# Antibody Fv design against ribosomal protein bS20

The target was small ribosomal subunit protein bS20 from the Microgenomates group.

Target sequence: MRQDQKRTDRNKRVQDSYKQAVKITAAKPTKQSIAKTYSAIDTAAKKHVIHKNKAARLKKQVARHAQS

Starting Fv, with each chain numbered sequentially: VH: EVQLVESGGGLVKPGGSLKLSCAASGFTFSSYLMSWVRQTPEKRLEWVAMIRVKNGEKYYPDSVKGRFTISRDNAKNTLYLQMSSLRSEDTAMYYCARGGKYRGLDYWGQGTLVTVSA VL: DIQMTQSPASQSASLGESVTITCLASQTVYDFLAWYQQKPGKSPQLLIYAANSLADGVPSRFSGSGSGTKFSFKISSLQAEDFVSYYCQQGFSDSFTFGGGTKLEIK

In silico complex, binder last:
Amino acid sequence: MRQDQKRTDRNKRVQDSYKQAVKITAAKPTKQSIAKTYSAIDTAAKKHVIHKNKAARLKKQVARHAQS
Amino acid sequence: EVQLVESGGGLVKPGGSLKLSCAASGFTFSSYLMSWVRQTPEKRLEWVAMIRVKNGEKYYPDSVKGRFTISRDNAKNTLYLQMSSLRSEDTAMYYCARGGKYRGLDYWGQGTLVTVSA
Amino acid sequence: DIQMTQSPASQSASLGESVTITCLASQTVYDFLAWYQQKPGKSPQLLIYAANSLADGVPSRFSGSGSGTKFSFKISSLQAEDFVSYYCQQGFSDSFTFGGGTKLEIK
Repeated sequence: MRQDQKRTDRNKRVQDSYKQAVKITAAKPTKQSIAKTYSAIDTAAKKHVIHKNKAARLKKQVARHAQS
Repeated sequence: EVQLVESGGGLVKPGGSLKLSCAASGFTFSSYLMSWVRQTPEKRLEWVAMIRVKNGEKYYPDSVKGRFTISRDNAKNTLYLQMSSLRSEDTAMYYCARGGKYRGLDYWGQGTLVTVSA
Repeated sequence: DIQMTQSPASQSASLGESVTITCLASQTVYDFLAWYQQKPGKSPQLLIYAANSLADGVPSRFSGSGSGTKFSFKISSLQAEDFVSYYCQQGFSDSFTFGGGTKLEIK
């Protein structure tokens, strides 16, 4: 039970991190914001918070914001 | 069909000014990041300006910052490059280019030649 | 600025051979890497975006690979029209940069 609560809390923080980073990059796609977003997505995939296929889709979404 | 057509190039003396235009057609101009890229006589490609869609934020390399200004008129489907304090090293073919996926430049105009010479 | 070091500056090859061109970035550009072809007297044309994705209408003999800092561009089964110039470009930073170019010459 305590292990499950810690994993849930960590997963929430990791999920919130990449979601916020994607939002920031959508508003202002700079070298810094794109790098932070790619790092947050990669961390979420490494920690199995998201599947690698979702990580790839999120990166395409970030790149789409960058082209505007 | 996407088309980009540059104009306004010519011969100018050092310290002079010149305004380039790029007429865009065949796509929703206001939806795309646009860029100016120049090619030197040595065939080096140098990016010189970019303008975003949303808030019109503009970016320049240090080599032209403060001397060049990119702008767009979405109602006229036209991109501009105002150049001032021109130097001999600004001599190049100037291309208008559209930002596509992953900021690859997916369509380019034919270019307009700028020659800066005493 | 992110420097793009493209090599070789020139390359000789025969029809039907394959060639590989390399670009090294001074820091990661992730997959924001494009390859262009430029024929004499013409503007550059996008061949590859996102390091390894072919642009529309580009023949499959062109390919790209790599991510981060090291990228390769390959032309398989060289045809006469391929003996022109090629450039890489990073689009990651606020300040796009191009490689120095590679002129491909027929042997």

All structures here were predicted, and the binding outcomes were computed from them rather than measured.

## Heavy G to N at position 100, light Q to W at position 27

Heavy G100 in CDR-H3 grazed target Q67, and light Q27 in CDR-L1 hydrogen-bonded to target K31. What the mutations did, basically, was cut predicted binding sharply. No reliable pose emerged to show why, and the starting Fv remained the working design.

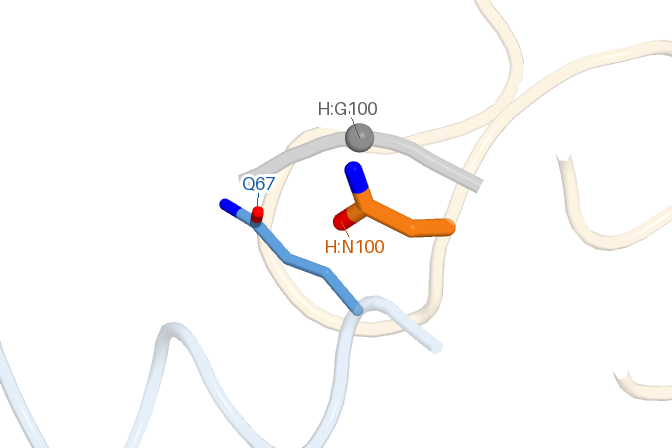
Heavy G to N at position 100 near target Q67, with old side chains gray, new ones orange and target residues blue. Dashes in these pictures mark polar contacts in a single prediction; only those that persist from model to model count as bonds in the text.

## Heavy L to M at position 33, heavy R to N at position 103

Heavy L33 in CDR-H1 rested on target Q67, while heavy R103 hydrogen-bonded to the target backbone at P29 and A66 and packed against A66. Against the working design, this candidate lost heavily on predicted affinity. Its pose was uncertain, though asparagine may have lacked arginine's reach.

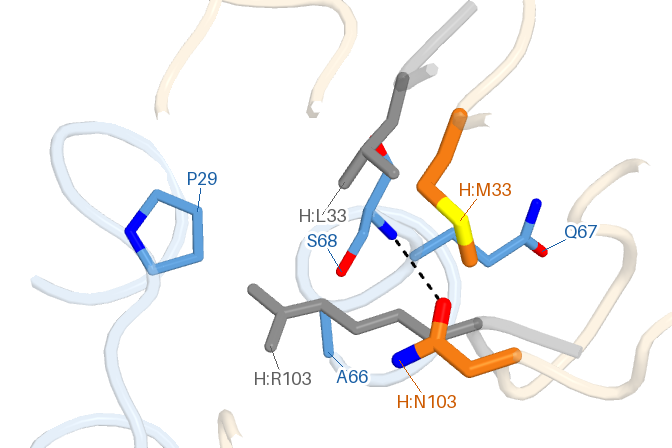
Heavy R to N at position 103 and L to M at position 33, with target P29 and A66 to S68.

## Heavy L to K at position 33, light D to N at position 94

Heavy L33 contacted target Q67, and light D94 in CDR-L3 lay against target T30. This candidate was predicted to bind far more loosely. It had no dependable pose, but both mutations added positive charge, which may have suited this basic target poorly.

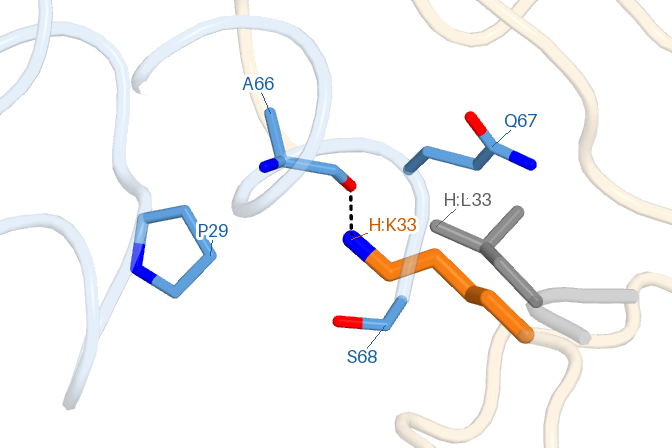
Heavy L to K at position 33, with target P29 and A66 to S68.

## Heavy L to M at position 33, light F to T at position 92

Heavy L33 met target Q67, and light F92 in CDR-L3 covered target K31, I34 and A35. Together the mutations greatly reduced modelled binding. The candidate could not be placed confidently; small, polar threonine perhaps covered that helix face poorly.

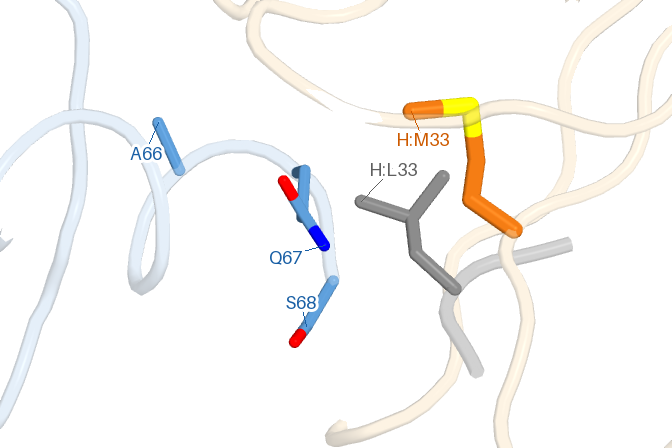
Heavy L to M at position 33, with target A66 to S68.

## Light F to L at position 96

Light F96 in CDR-L3 had no steady target contact. Against the working design, the leucine variant won on predicted affinity and replaced it.

Light L96 made no steady contact either, and light F32 lost its packing against target A66. The contacts did not explain the gain.

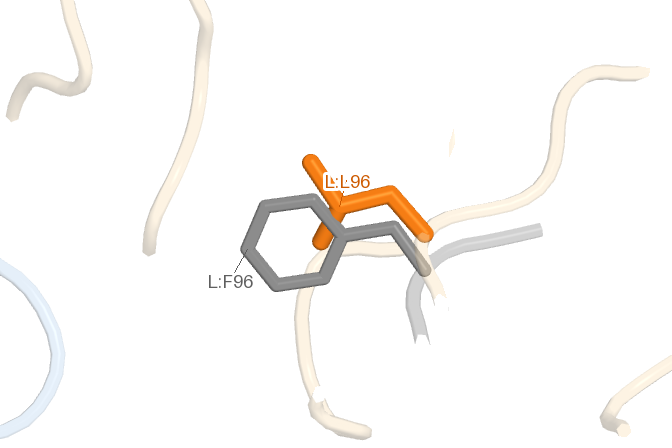
Light F to L at position 96, with no target residue close enough to draw.

## Light Y to L at position 30, light S to N at position 53

Light Y30 in CDR-L1 packed against target A35 and Y38, while light S53 in CDR-L2 made no lasting contact. The candidate was predicted to bind more tightly and became the working design.

Light L30 kept only target Y38, light N53 stayed uninvolved, and light F92 lost target A35. However, light D31 gained a hydrogen bond and packing with target Y38, and light F32 regained target A66. The smaller leucine may have let its neighbours settle closer, though neither mutation was tested alone.

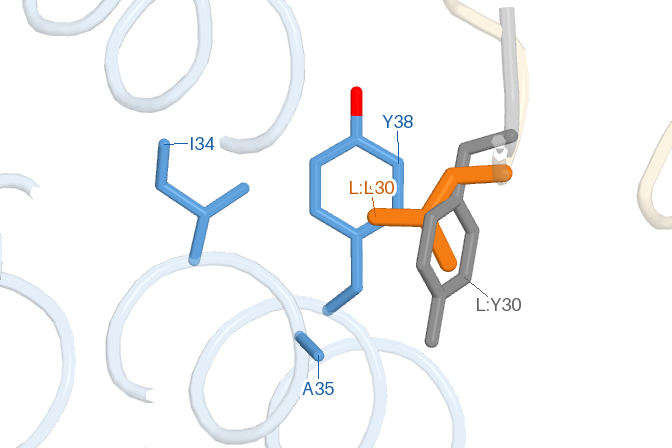
Light Y to L at position 30, with target I34, A35 and Y38.

## Heavy R to K at position 52, heavy Y to D at position 102

Heavy R52 in CDR-H2 hydrogen-bonded to the target backbone at P29 and H65 and touched target S68. Heavy Y102 lay on target A63. The mutations lowered predicted binding steeply. No trustworthy pose resulted, but lysine bridges backbone oxygens less readily than arginine, and aspartate offers little nonpolar surface.

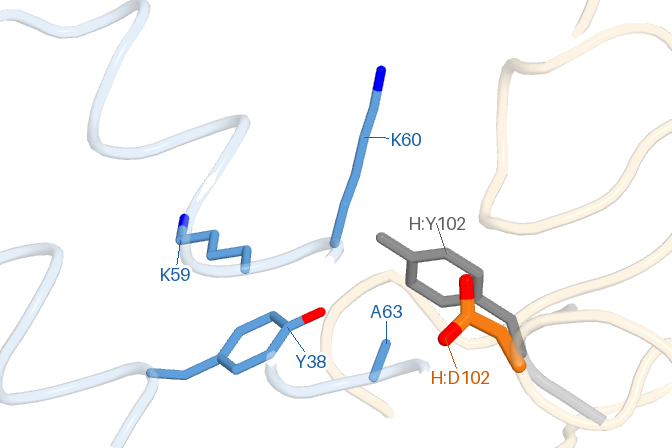
Heavy Y to D at position 102, laid onto the earlier pose, with target Y38, K59, K60 and A63.

## Heavy G to T at position 100, heavy K to T at position 101

Both CDR-H3 residues only brushed target Q67. Against the working design, this candidate lost by a wide margin on computed affinity.

Heavy T100 packed against target Q67 as heavy L33 lost it, and heavy T101 hydrogen-bonded to the backbone of target A66. Heavy R52 traded its backbone bonds at target P29 and H65 for A66 and S68. The branched side chains may have forced a poorer fit.

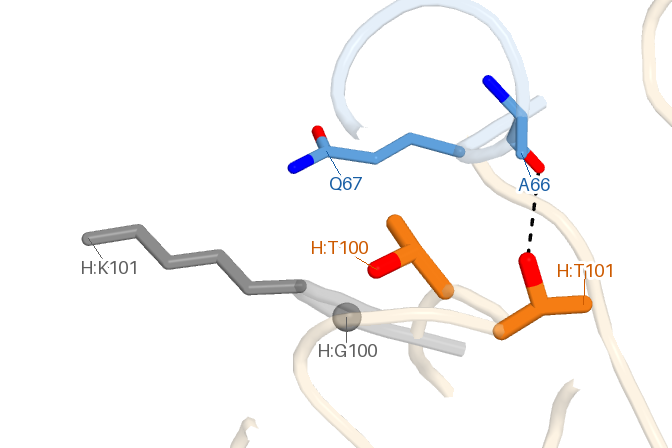
Heavy G to T at position 100 and K to T at position 101, with target A66 and Q67 and the old binder laid onto the new pose.

## Heavy Y to W at position 102, light F to L at position 92

Heavy Y102 rested on target A63, and light F92 on target K31 and I34. This candidate was expected to bind more tightly, and it took over as the working design.

Heavy W102 kept target A63, added packing against K60 and hydrogen-bonded to Y38. Light L92 preserved both contacts, and light L30 gained target A35. The broad indole, with its NH donor, plausibly linked two target helices, although its share of the gain was not isolated.

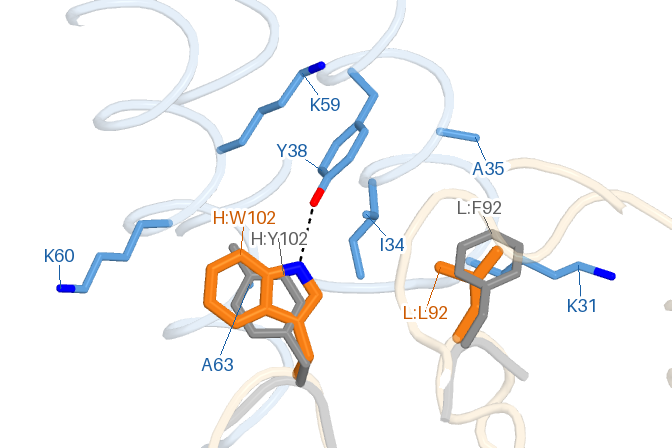
Heavy Y to W at position 102 and light F to L at position 92, with target K31, I34, Y38, K60 and A63.

## Heavy K to Q at position 101, heavy W to V at position 102

Heavy K101 skimmed target Q67, while heavy W102 engaged target Y38, K60 and A63. What the pair did, basically, was weaken predicted binding severely.

The pose shifted, leaving heavy Q101 grazing target I34 and heavy V102 holding only target A63. Light D31 stopped packing against target Y38. Valine probably could not span the surface that the indole had covered.

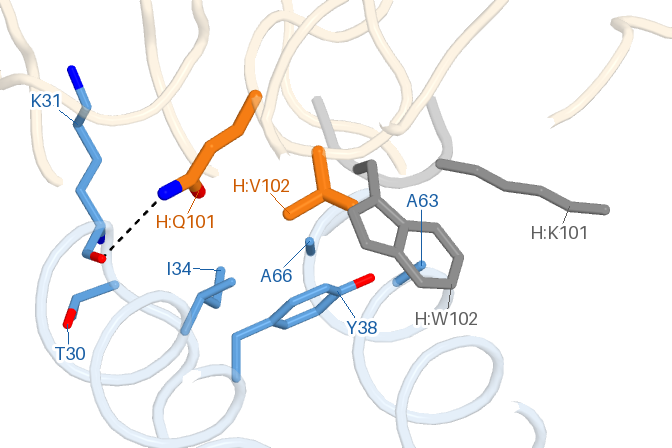
Heavy W to V at position 102 and K to Q at position 101, with target I34, Y38 and A63 and the old binder laid onto the new pose.

## Heavy G to A at position 100, light Q to W at position 27

Heavy G100 lightly touched target Q67, and light Q27 hydrogen-bonded to target K31. On predicted affinity, the candidate fell far behind the working design.

Light W27 packed against target K31 without the bond, and heavy A100 still only grazed target Q67. Heavy K101 and W102 gained backbone hydrogen bonds to target Q67, but heavy L33 lost target Q67, heavy W102 its bond to target Y38, and heavy R103 target A66. Even a methyl group may have disturbed CDR-H3.

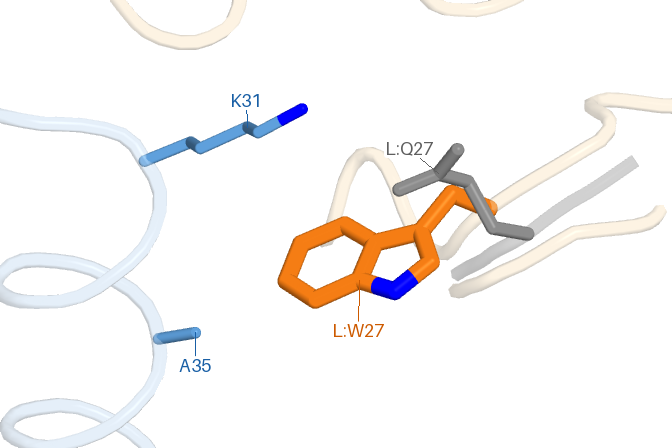
Light Q to W at position 27, with target K31 and A35.

## Heavy Y to W at position 32, heavy R to P at position 52

Heavy Y32 in CDR-H1 made marginal contact with target Q67, and heavy R52 bonded to the backbone of target P29 and H65. The candidate was modelled as binding much more loosely.

Heavy W32 remained marginal, heavy P52 only brushed target S68, and heavy K54 lost its backbone bond to that residue. Proline donates no hydrogen bonds and may also have bent CDR-H2.

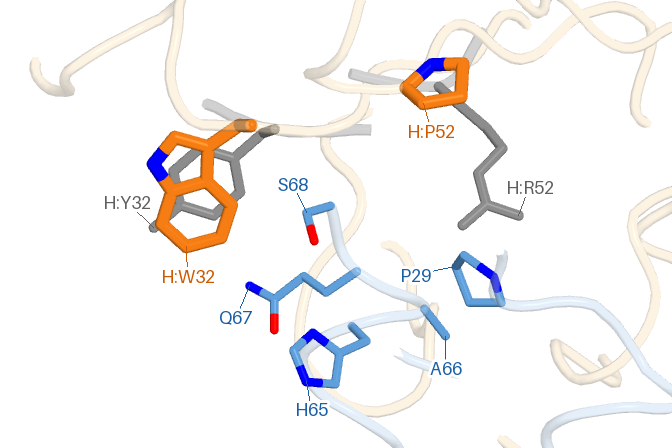
Heavy R to P at position 52 and Y to W at position 32, with target P29, H65, Q67 and S68.

## Heavy K to F at position 54, light L to V at position 30

Heavy K54 shared a backbone hydrogen bond with target S68, and light L30 covered target I34, A35 and Y38. The mutations caused a large drop in predicted binding.

Heavy F54 packed against target S68 without that bond, and the shorter light V30 missed target I34. New packing elsewhere, including heavy L33 on target S68, apparently did not compensate.

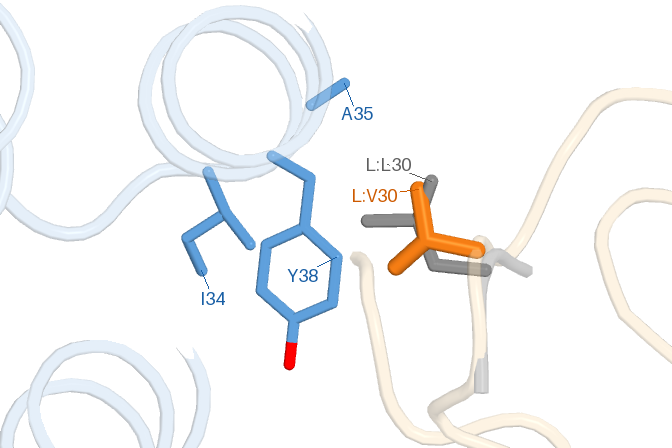
Light L to V at position 30, with target I34, A35 and Y38.

## Heavy L to I at position 33, light F to G at position 32

Heavy L33 touched target Q67, and light F32 in CDR-L1 nestled among target I34, Y38, A63 and A66. Against the working design, this variant lost badly on predicted affinity. No convincing pose formed, possibly because removing the ring emptied the centre of the interface.

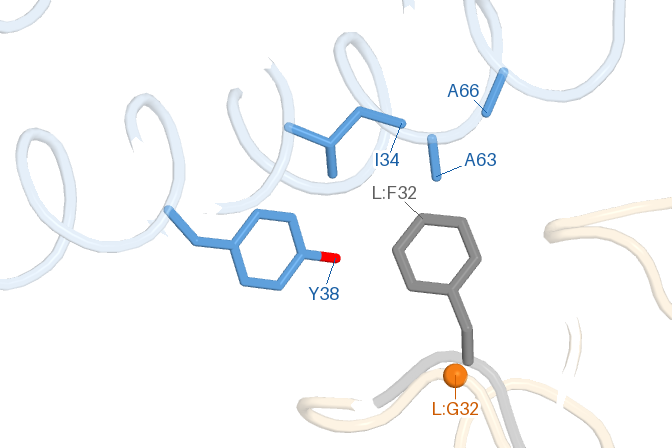
Light F to G at position 32, laid onto the earlier pose, with target I34, Y38, A63 and A66.

## Heavy G to S at position 99, light L to G at position 92

Heavy G99 in CDR-H3 grazed target Q67, and light L92 lay against target K31 and I34. Predicted binding was far looser. The pose was unresolved, but glycine left no side chain to cover target I34, which may have contributed.

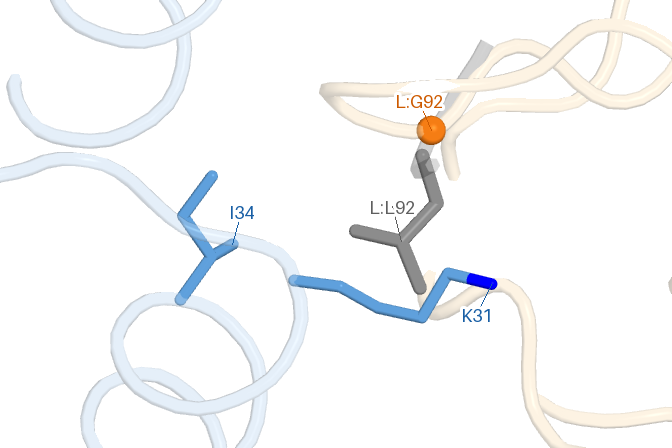
Light L to G at position 92, with target K31 and I34.

## Heavy G to S at position 100

Heavy G100 made only slight contact with target Q67. What serine did, basically, was reduce predicted binding drastically.

Heavy S100 packed against target Q67, while heavy L33 lost it, heavy R103 lost target A66 and light F32 lost target Y38. This lone mutation suggested that the loop needed glycine's small size or backbone freedom, consistent with the asparagine, threonine and alanine candidates.

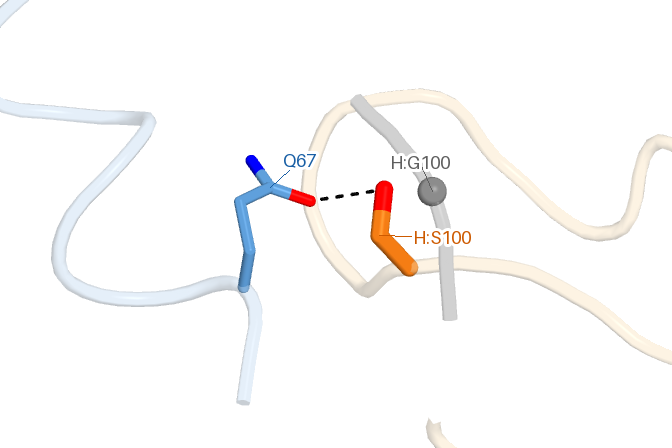
Heavy G to S at position 100, with target Q67.

## Heavy V to T at position 53, light D to M at position 31

Heavy V53 in CDR-H2 packed against target S68 and bonded to it backbone to backbone. Light D31 hydrogen-bonded to and packed against target Y38. The candidate trailed the working design by far on computed affinity.

Heavy T53 added a bond to target S68, but heavy K54 lost its own. Light M31 made no steady contact, and heavy W102 also lost its bond to target Y38. Weakening the polar network around that tyrosine probably outweighed the addition.

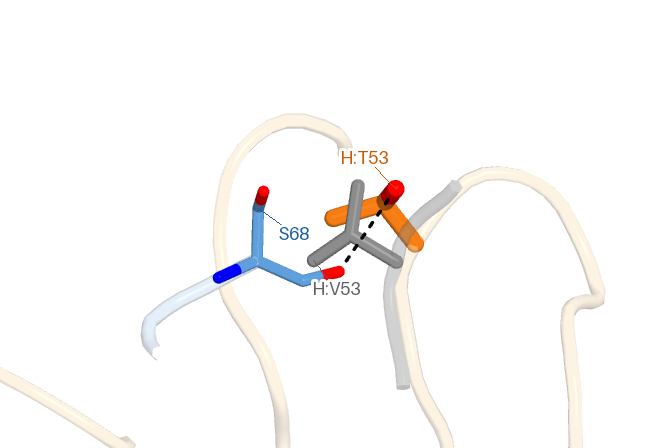
Heavy V to T at position 53, with target S68.

## What the predictions favored

The best design had far stronger predicted binding than the start and a confidently modelled interface. It carried heavy Y to W at position 102 and four light mutations: Y to L at position 30, S to N at position 53, F to L at position 92 and F to L at position 96.

Best sequence: VH: EVQLVESGGGLVKPGGSLKLSCAASGFTFSSYLMSWVRQTPEKRLEWVAMIRVKNGEKYYPDSVKGRFTISRDNAKNTLYLQMSSLRSEDTAMYYCARGGKWRGLDYWGQGTLVTVSA VL: DIQMTQSPASQSASLGESVTITCLASQTVLDFLAWYQQKPGKSPQLLIYAANNLADGVPSRFSGSGSGTKFSFKISSLQAEDFVSYYCQQGLSDSLTFGGGTKLEIK

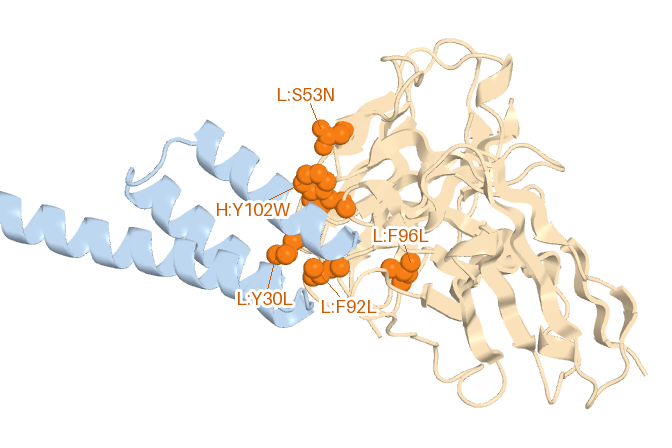
The whole complex, with the target pale blue, the binder pale orange and side chains differing from the start as orange spheres.

The predictions favored nonpolar cover for the target's helical patch at I34, A35, Y38, A63 and A66, supplied by an aromatic light F32 flanked by light L30 and L92. Heavy W102 extended that cover to target K60. Hydrogen bonds came from heavy W102 and light D31 to target Y38, and from light Q27 to target K31.

Around the target's C-terminal end, they favored the long heavy R52 for the backbone at P29 and H65, heavy R103 against A66, heavy L33 against Q67, and backbone bonds from heavy V53 and K54 to S68.

The clearest thing to avoid was replacing heavy G100. Very small or polar residues at the main packing positions, and removing the hydrogen-bonding side chains, were also disfavored, though that evidence came from paired mutations.